A binder for this site on the DUF503 domain-containing protein from Bacillota has to cover a surface made mostly of β-strands, where aliphatic side chains lie among hydroxyl, amide and carboxylate groups. The chemical problem is to bury the nonpolar parts while leaving each polar group with water or a partner.

Target sequence: MIVGTLTVKLSLGDLFSLKEKRQIVKSVIDKVKNKFNVSIAEVDQQDVKRWAVIGIACVSNNTQFVDRQLDLILDFLESDGRFTVEEVHKEIL

Starting minibinder, 65 residues: NEPSPAEMKLLYVVANALVADLKQNGFSEEDIESFQKELLAILKKPISAKEAKKQLIEVYKRYMS

Here is the predicted structure of the unmutated complex.
């Protein structure tokens, strides 16, 4: 069994209030949960309107599946348009 | 060094993924409760994030063996 993690830092720029940032982050988390079988949460920068740091964990008996799932999630995030993906850290545990 | 707050939150993300996988593999509620207690005990240890990840995976592999 293989566990992979993906940590991403998102930039929302200066366009949103903290309340709006939190709504966007919740929307992103819900969309990822609906499309992918992964665990996901905001893991840092919770009280900062410009940034969000999202942590994701994927579990499978197939390393190629884990790697592909995390890449697909990254592509999904990069296509959103409400933020840019600034930093990415992927790790197979 | 002990995990930072951010590292700790990521460890919980990992732990939640492991619990969800046990549920999907049809483990009993009793086994899942025992597994959760073991993971929580690891998360309370004064150990690094790297060592905590290792220990979480070791417990998970034991249940899945």

All structures and outcomes here are computed predictions, not measurements, and real binding may differ.

At the start, the binder's first helix lies across the strands, placing Leu10, Val13 and Ala17 on the target's Gly55 to Ala57 stretch. Its third helix brings Lys53, Ile57 and Tyr60 against residues near the two ends of the target chain. Each mutant is made from the incumbent, the best design so far, and compared with it.

Computed against the starting design, L18M is strongly negative for binding. Binder Leu18, in the first helix, only grazes target Val3 and Val59, and with methionine there the complex cannot be placed reliably. Methionine is longer and more flexible, but such light contacts do not explain so large a loss in this background. Leu18 stays.

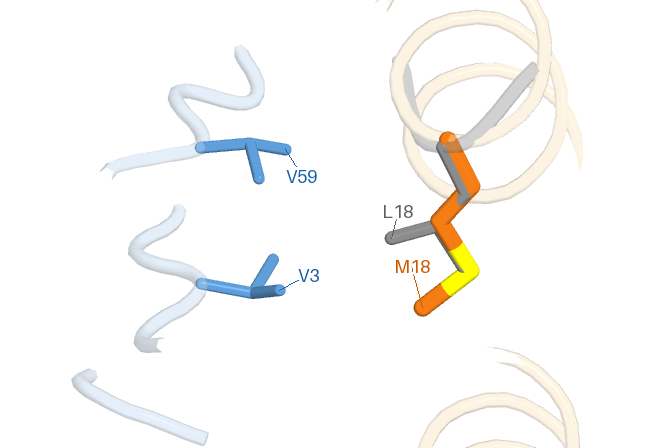
L18M laid onto the earlier design's pose, with the old side chain in gray, the new one in orange, and target Val3 and Val59 in blue. These views use one predicted model apiece and draw its polar contacts as dashes; the text goes by what most predictions agree on, which may be fewer bonds.

The K9P mutant is compared with the incumbent, and its predicted binding is worse. Binder Lys9 rests against target Val43 and Gln46, whereas proline reaches only Val43. Binder Ala6 also leaves target Asp44, and binder Leu10 leaves target Gly55. Proline lacks a backbone amide hydrogen, so it may distort this part of the first helix and displace its neighbours. The substitution is dropped.

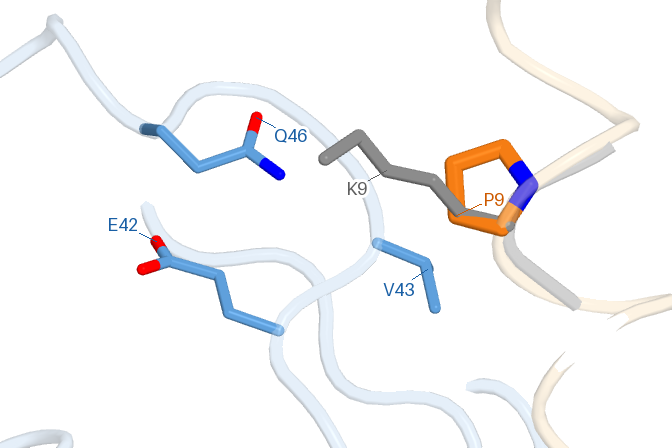
K9P beside target Glu42, Val43 and Gln46.

For F27A, the predicted outcome is a gain of affinity. Binder position 27 lies in a loop, and neither phenylalanine nor alanine keeps in contact with the target. Elsewhere, binder Tyr60 loses its packing against target Val59, which does not explain a gain. Removing the ring might change how the binder's helices settle together. The F27A mutant becomes the incumbent.

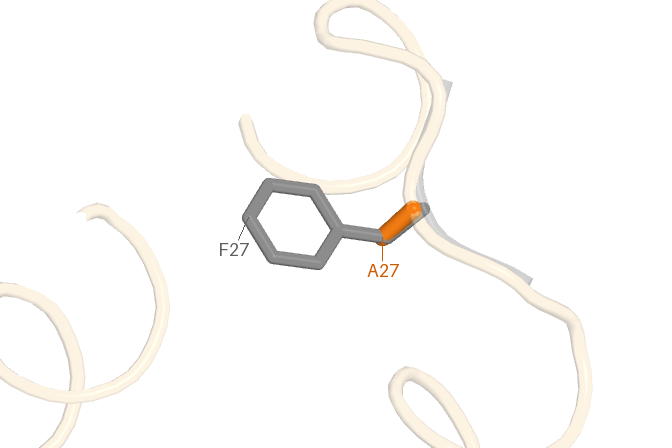
F27A, with no target residue close enough to be drawn.

The model suggests that M8K, V13A and A17G together leave affinity far lower than before. All three are in the binder's first helix. Met8 has no lasting target contact, but Val13 packs against target Ser39, Ile56 and Ala57, and binder Ala17 also meets that Ala57. The mutant has no dependable bound arrangement. Trimming two side chains a turn apart plausibly weakens the central packing, though this comparison cannot apportion the loss. None is kept.

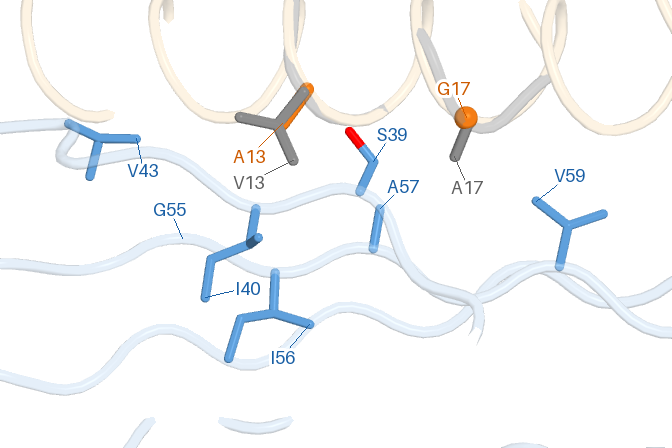
V13A and A17G laid onto the earlier pose, among target residues including Ser39, Ile56 and Ala57.

Taken alone, V13A behaves in the model as a severely compromised binder. Alanine lacks the two methyl groups that binder Val13 offers to target Ser39, Ile56 and Ala57, and again no reliable complex emerges. Alanine could still make valine's backbone hydrogen bond to target Ser39, so lost side-chain packing is the likelier cause. This substitution is enough for a large loss without M8K or A17G, and Val13 stays.

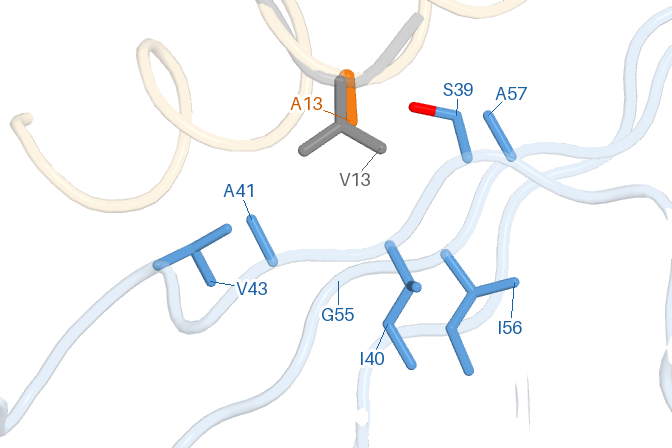
V13A laid onto the earlier pose, with target Ser39, Gly55, Ile56 and Ala57 among the residues drawn.

Under P3V, A17G and Y60F, the expected affinity moves sharply downward. Binder position 3, in a loop, stays off the target. Binder Gly17 gives up alanine's packing against target Ala57 and merely brushes Ser39 and Val59, while binder Val13 also loses Ala57. Binder Phe60 keeps target Met1 and adds Val59. Glycine may leave a gap and loosen the helix, but its effect is not isolated here. The incumbent stands.

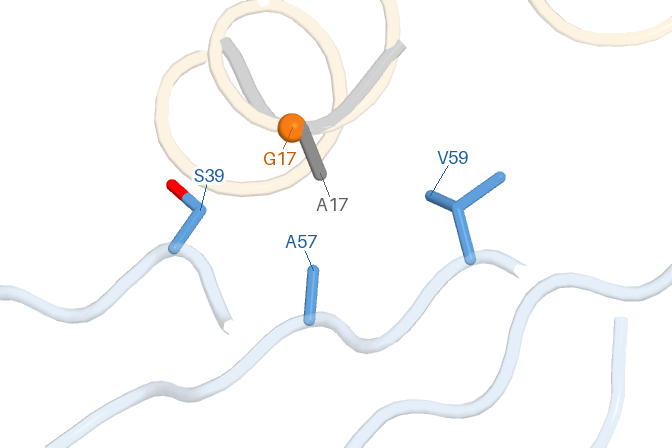
A17G near target Ser39, Ala57 and Val59.

Computed against the incumbent, A17Y is strongly negative for binding. The methyl group of binder Ala17 sits directly against target Ala57, and with tyrosine in its place the model finds no convincing way to seat the binder. The helix probably runs too close to the strand here to admit an aromatic ring. Ala17 is retained.

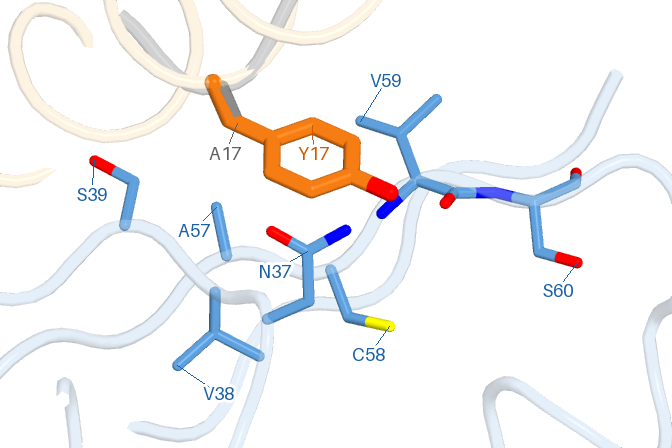
A17Y laid onto the earlier pose, facing target residues including Asn37, Ser39, Ala57 and Val59.

Set against the incumbent, the N16D mutant is predicted to bind better. Binder Asn16, in the first helix, makes only glancing contact with target Ser39, and aspartate does the same. The substitution adds a negative charge with little change in size, so an electrostatic effect is possible, but no new contact accounts for the gain. N16D joins F27A in the incumbent.

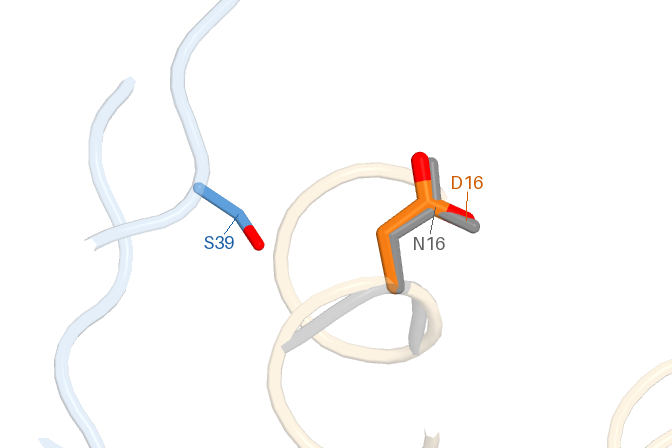
N16D next to target Ser39.

For Y60F alone, the prediction is a loss of affinity. Binder Tyr60, in the third helix, lies against target Met1. Without the hydroxyl, the ring contacts both Met1 and Val59, but binder Leu18 loses the packing against Val59 that it has in the incumbent. One nonpolar contact appears to be traded for another, perhaps unfavorably in this background. The mutant is set aside.

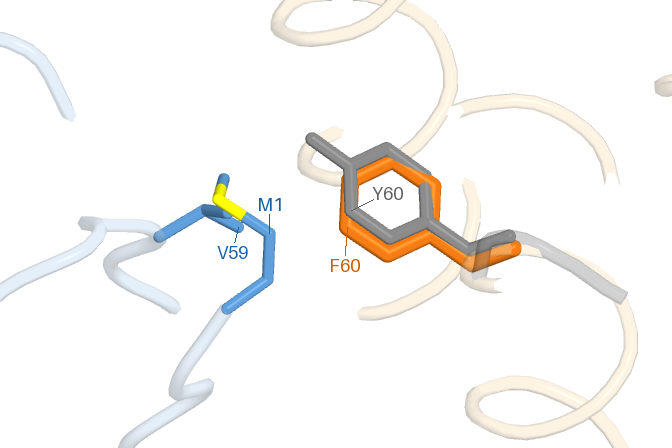
Y60F with target Met1 and Val59.

According to the model, K53W leaves affinity much lower than before. Binder Lys53 does two jobs from the third helix, forming a salt bridge with target Glu91 and packing against target Leu93. Tryptophan keeps the Leu93 contact but cannot pair with the carboxylate as a cation does, and binder Ile57 loses its own contact with Leu93. Both the missing charge and the added bulk may contribute. Lys53 stays.

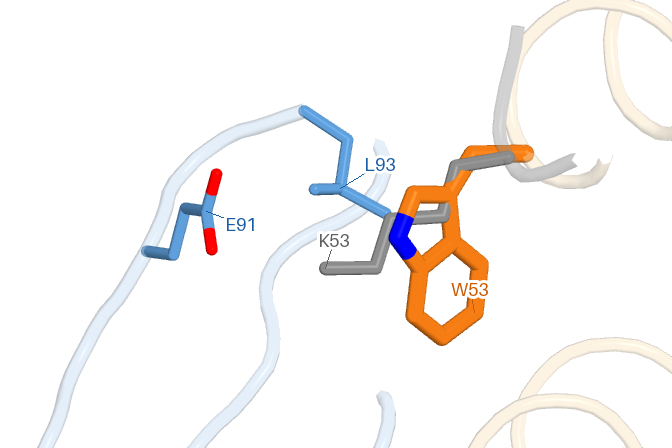
K53W with target Glu91 and Leu93.

The mutant carrying L18M, D21S and F35A behaves, in the prediction, as a binder about equivalent to the incumbent. Binder Leu18 packs against target Val59, whereas Met18 only skims target Val3 and Val59. Binder Ser21 keeps aspartate's contact with Val59, and position 35, in the second helix, has no steady contact either way. Binder Val14 gains target Ala57 and binder Tyr60 regains Val59, while binder Ile57 loses target Val3, so these shifts may cancel. The large loss seen earlier with L18M does not recur, which suggests that its cost depends on the surrounding sequence. The incumbent is unchanged.

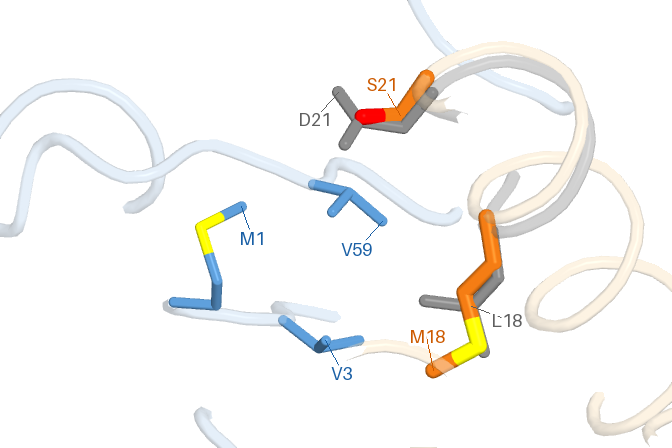
L18M and D21S near target Met1, Val3 and Val59.

Under K9L, V13T and A17F, modelled affinity falls steeply. In the incumbent, binder Lys9 contacts target Val43, and binder Val13 contacts target Ser39, Ile56 and Ala57. Binder Ala17 touches that same Ala57 and forms a backbone hydrogen bond to Ser39. The mutant yields no trustworthy complex. Threonine puts a hydroxyl where valine has a methyl, and phenylalanine may crowd the strand as suspected for tyrosine, but the three effects cannot be separated. All are discarded.

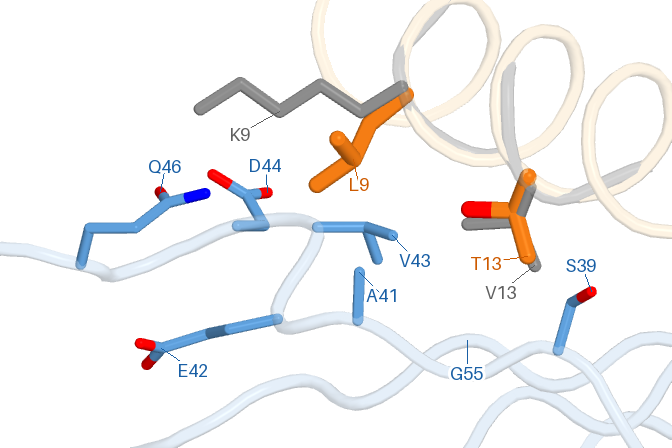
V13T and K9L laid onto the earlier pose, with target residues including Ser39, Val43, Gln46 and Gly55.

Computed against the incumbent, the combination of P3A, D21S and Y60F is positive for binding. Binder Ala3, like the proline, has no stable target contact, and Ser21 keeps the first helix against target Val59. Binder Phe60 adds Val59 to its contact with target Met1, and binder Met64 now reaches Met1 too. In exchange, binder Val13 loses target Ala57 and binder Leu18 loses Val59. Removing a carboxylate beside this nonpolar patch may help the phenyl ring settle there. Since Y60F alone is unfavorable, the gain is credited only to the set, and all three pass into the incumbent.

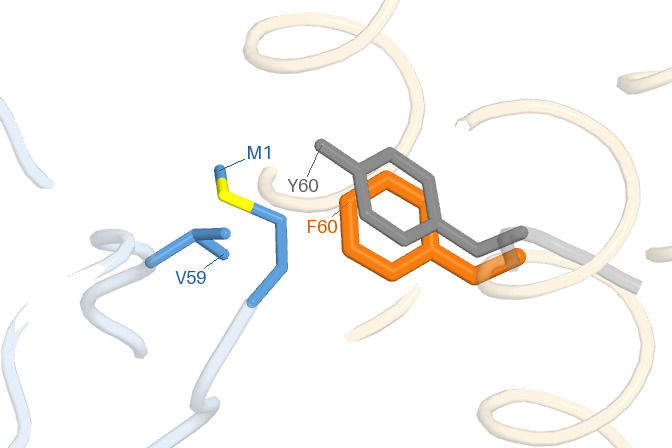
Y60F in the triple mutant, with target Met1 and Val59.

The F60M mutant is weighed against the incumbent, and its predicted binding is roughly equivalent. Binder Met60 holds target Met1 but lacks the ring's contact with target Val59, which binder Leu18 picks up again. The two binder positions seem able to compensate for each other at this valine. Phe60 stays.

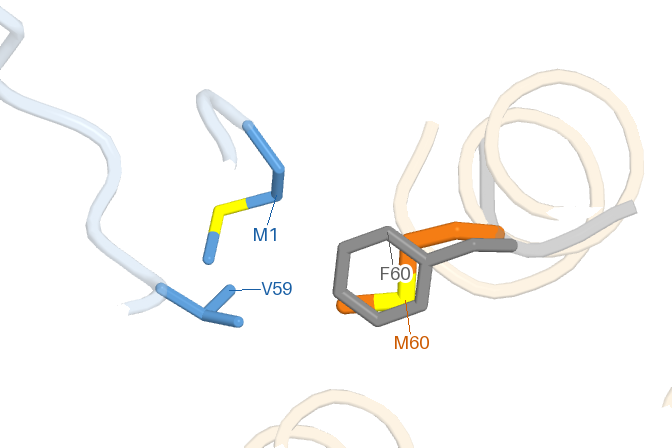
F60M with target Met1 and Val59.

For D16E, the predicted outcome is essentially no change in affinity. Binder Glu16 keeps the negative charge and adds a methylene, yet it only grazes target Ser39, as aspartate does. The extra reach apparently finds no partner, and Asp16 is kept.

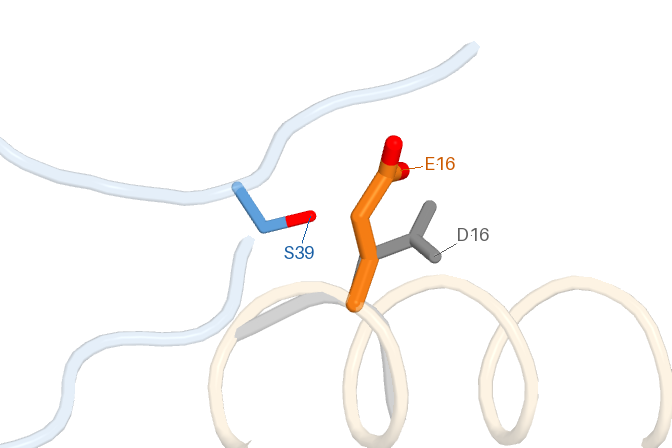
D16E next to target Ser39.

The model suggests that A6T leaves affinity about where it was. Binder Ala6, early in the first helix, rests against target Asp44. Threonine keeps that contact, adds a hydrogen bond to Asp44 and reaches target Val43, while binder Ile57 loses target Val3. The new bond may do little more than replace bonds to water, or the lost packing may offset it. Ala6 remains.

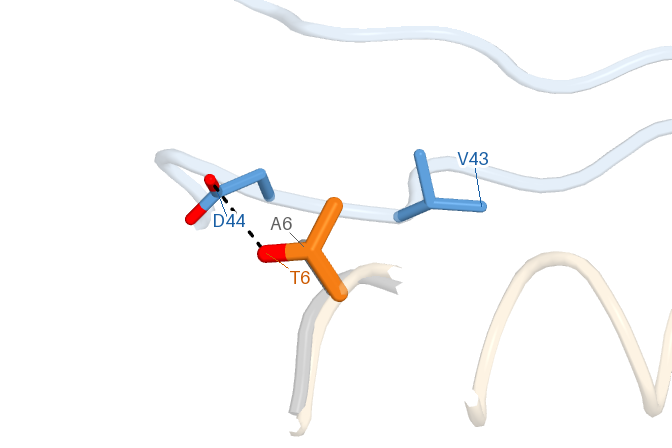
A6T with target Val43 and Asp44.

The best design overall carries P3A, N16D, D21S, F27A and Y60F. It is predicted to bind far better than the starting design, and its interface is modelled with confidence.

Final sequence: NEASPAEMKLLYVVADALVASLKQNGASEEDIESFQKELLAILKKPISAKEAKKQLIEVFKRYMS

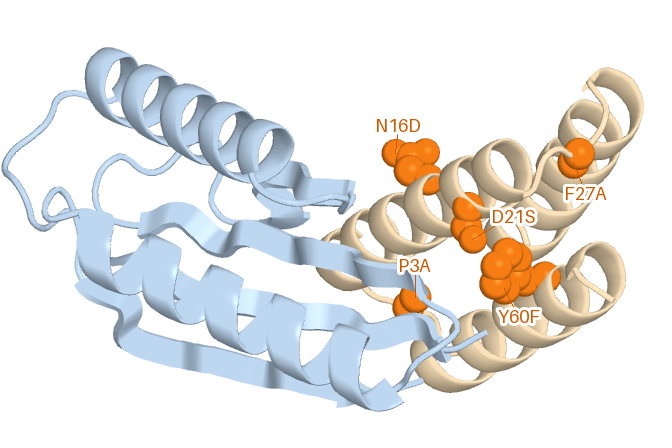
The whole final complex, with the target in pale blue, the binder in pale orange, and side chains that differ from the start as orange spheres.

The predictions favor a first helix fitted closely to the target's strands, with valine at binder position 13 against target Ser39 and Ile56, and a small alanine at binder position 17 against target Ala57. On either side, binder Lys9 and Leu10 cover target Val43, Gln46 and Gly55, and binder Ser21 meets target Val59. In the third helix, they favor a lysine at position 53 that pairs with target Glu91, with binder Ile57 against target Val3 and Leu93. Binder position 60 covers target Met1 about equally well with phenylalanine or methionine, though phenylalanine comes out ahead of tyrosine only in company with P3A and D21S. An acidic residue at binder position 16 and alanine at 27 are also favored, for reasons the contacts do not reveal.

In the binder, the predictions argue against proline at 9, a smaller side chain at 13, an aromatic ring at 17 and tryptophan at 53. Glycine at 17 is suspect, although it appears only in combinations, and methionine at 18 is risky depending on its background. An added contact or hydrogen bond does not by itself raise predicted affinity.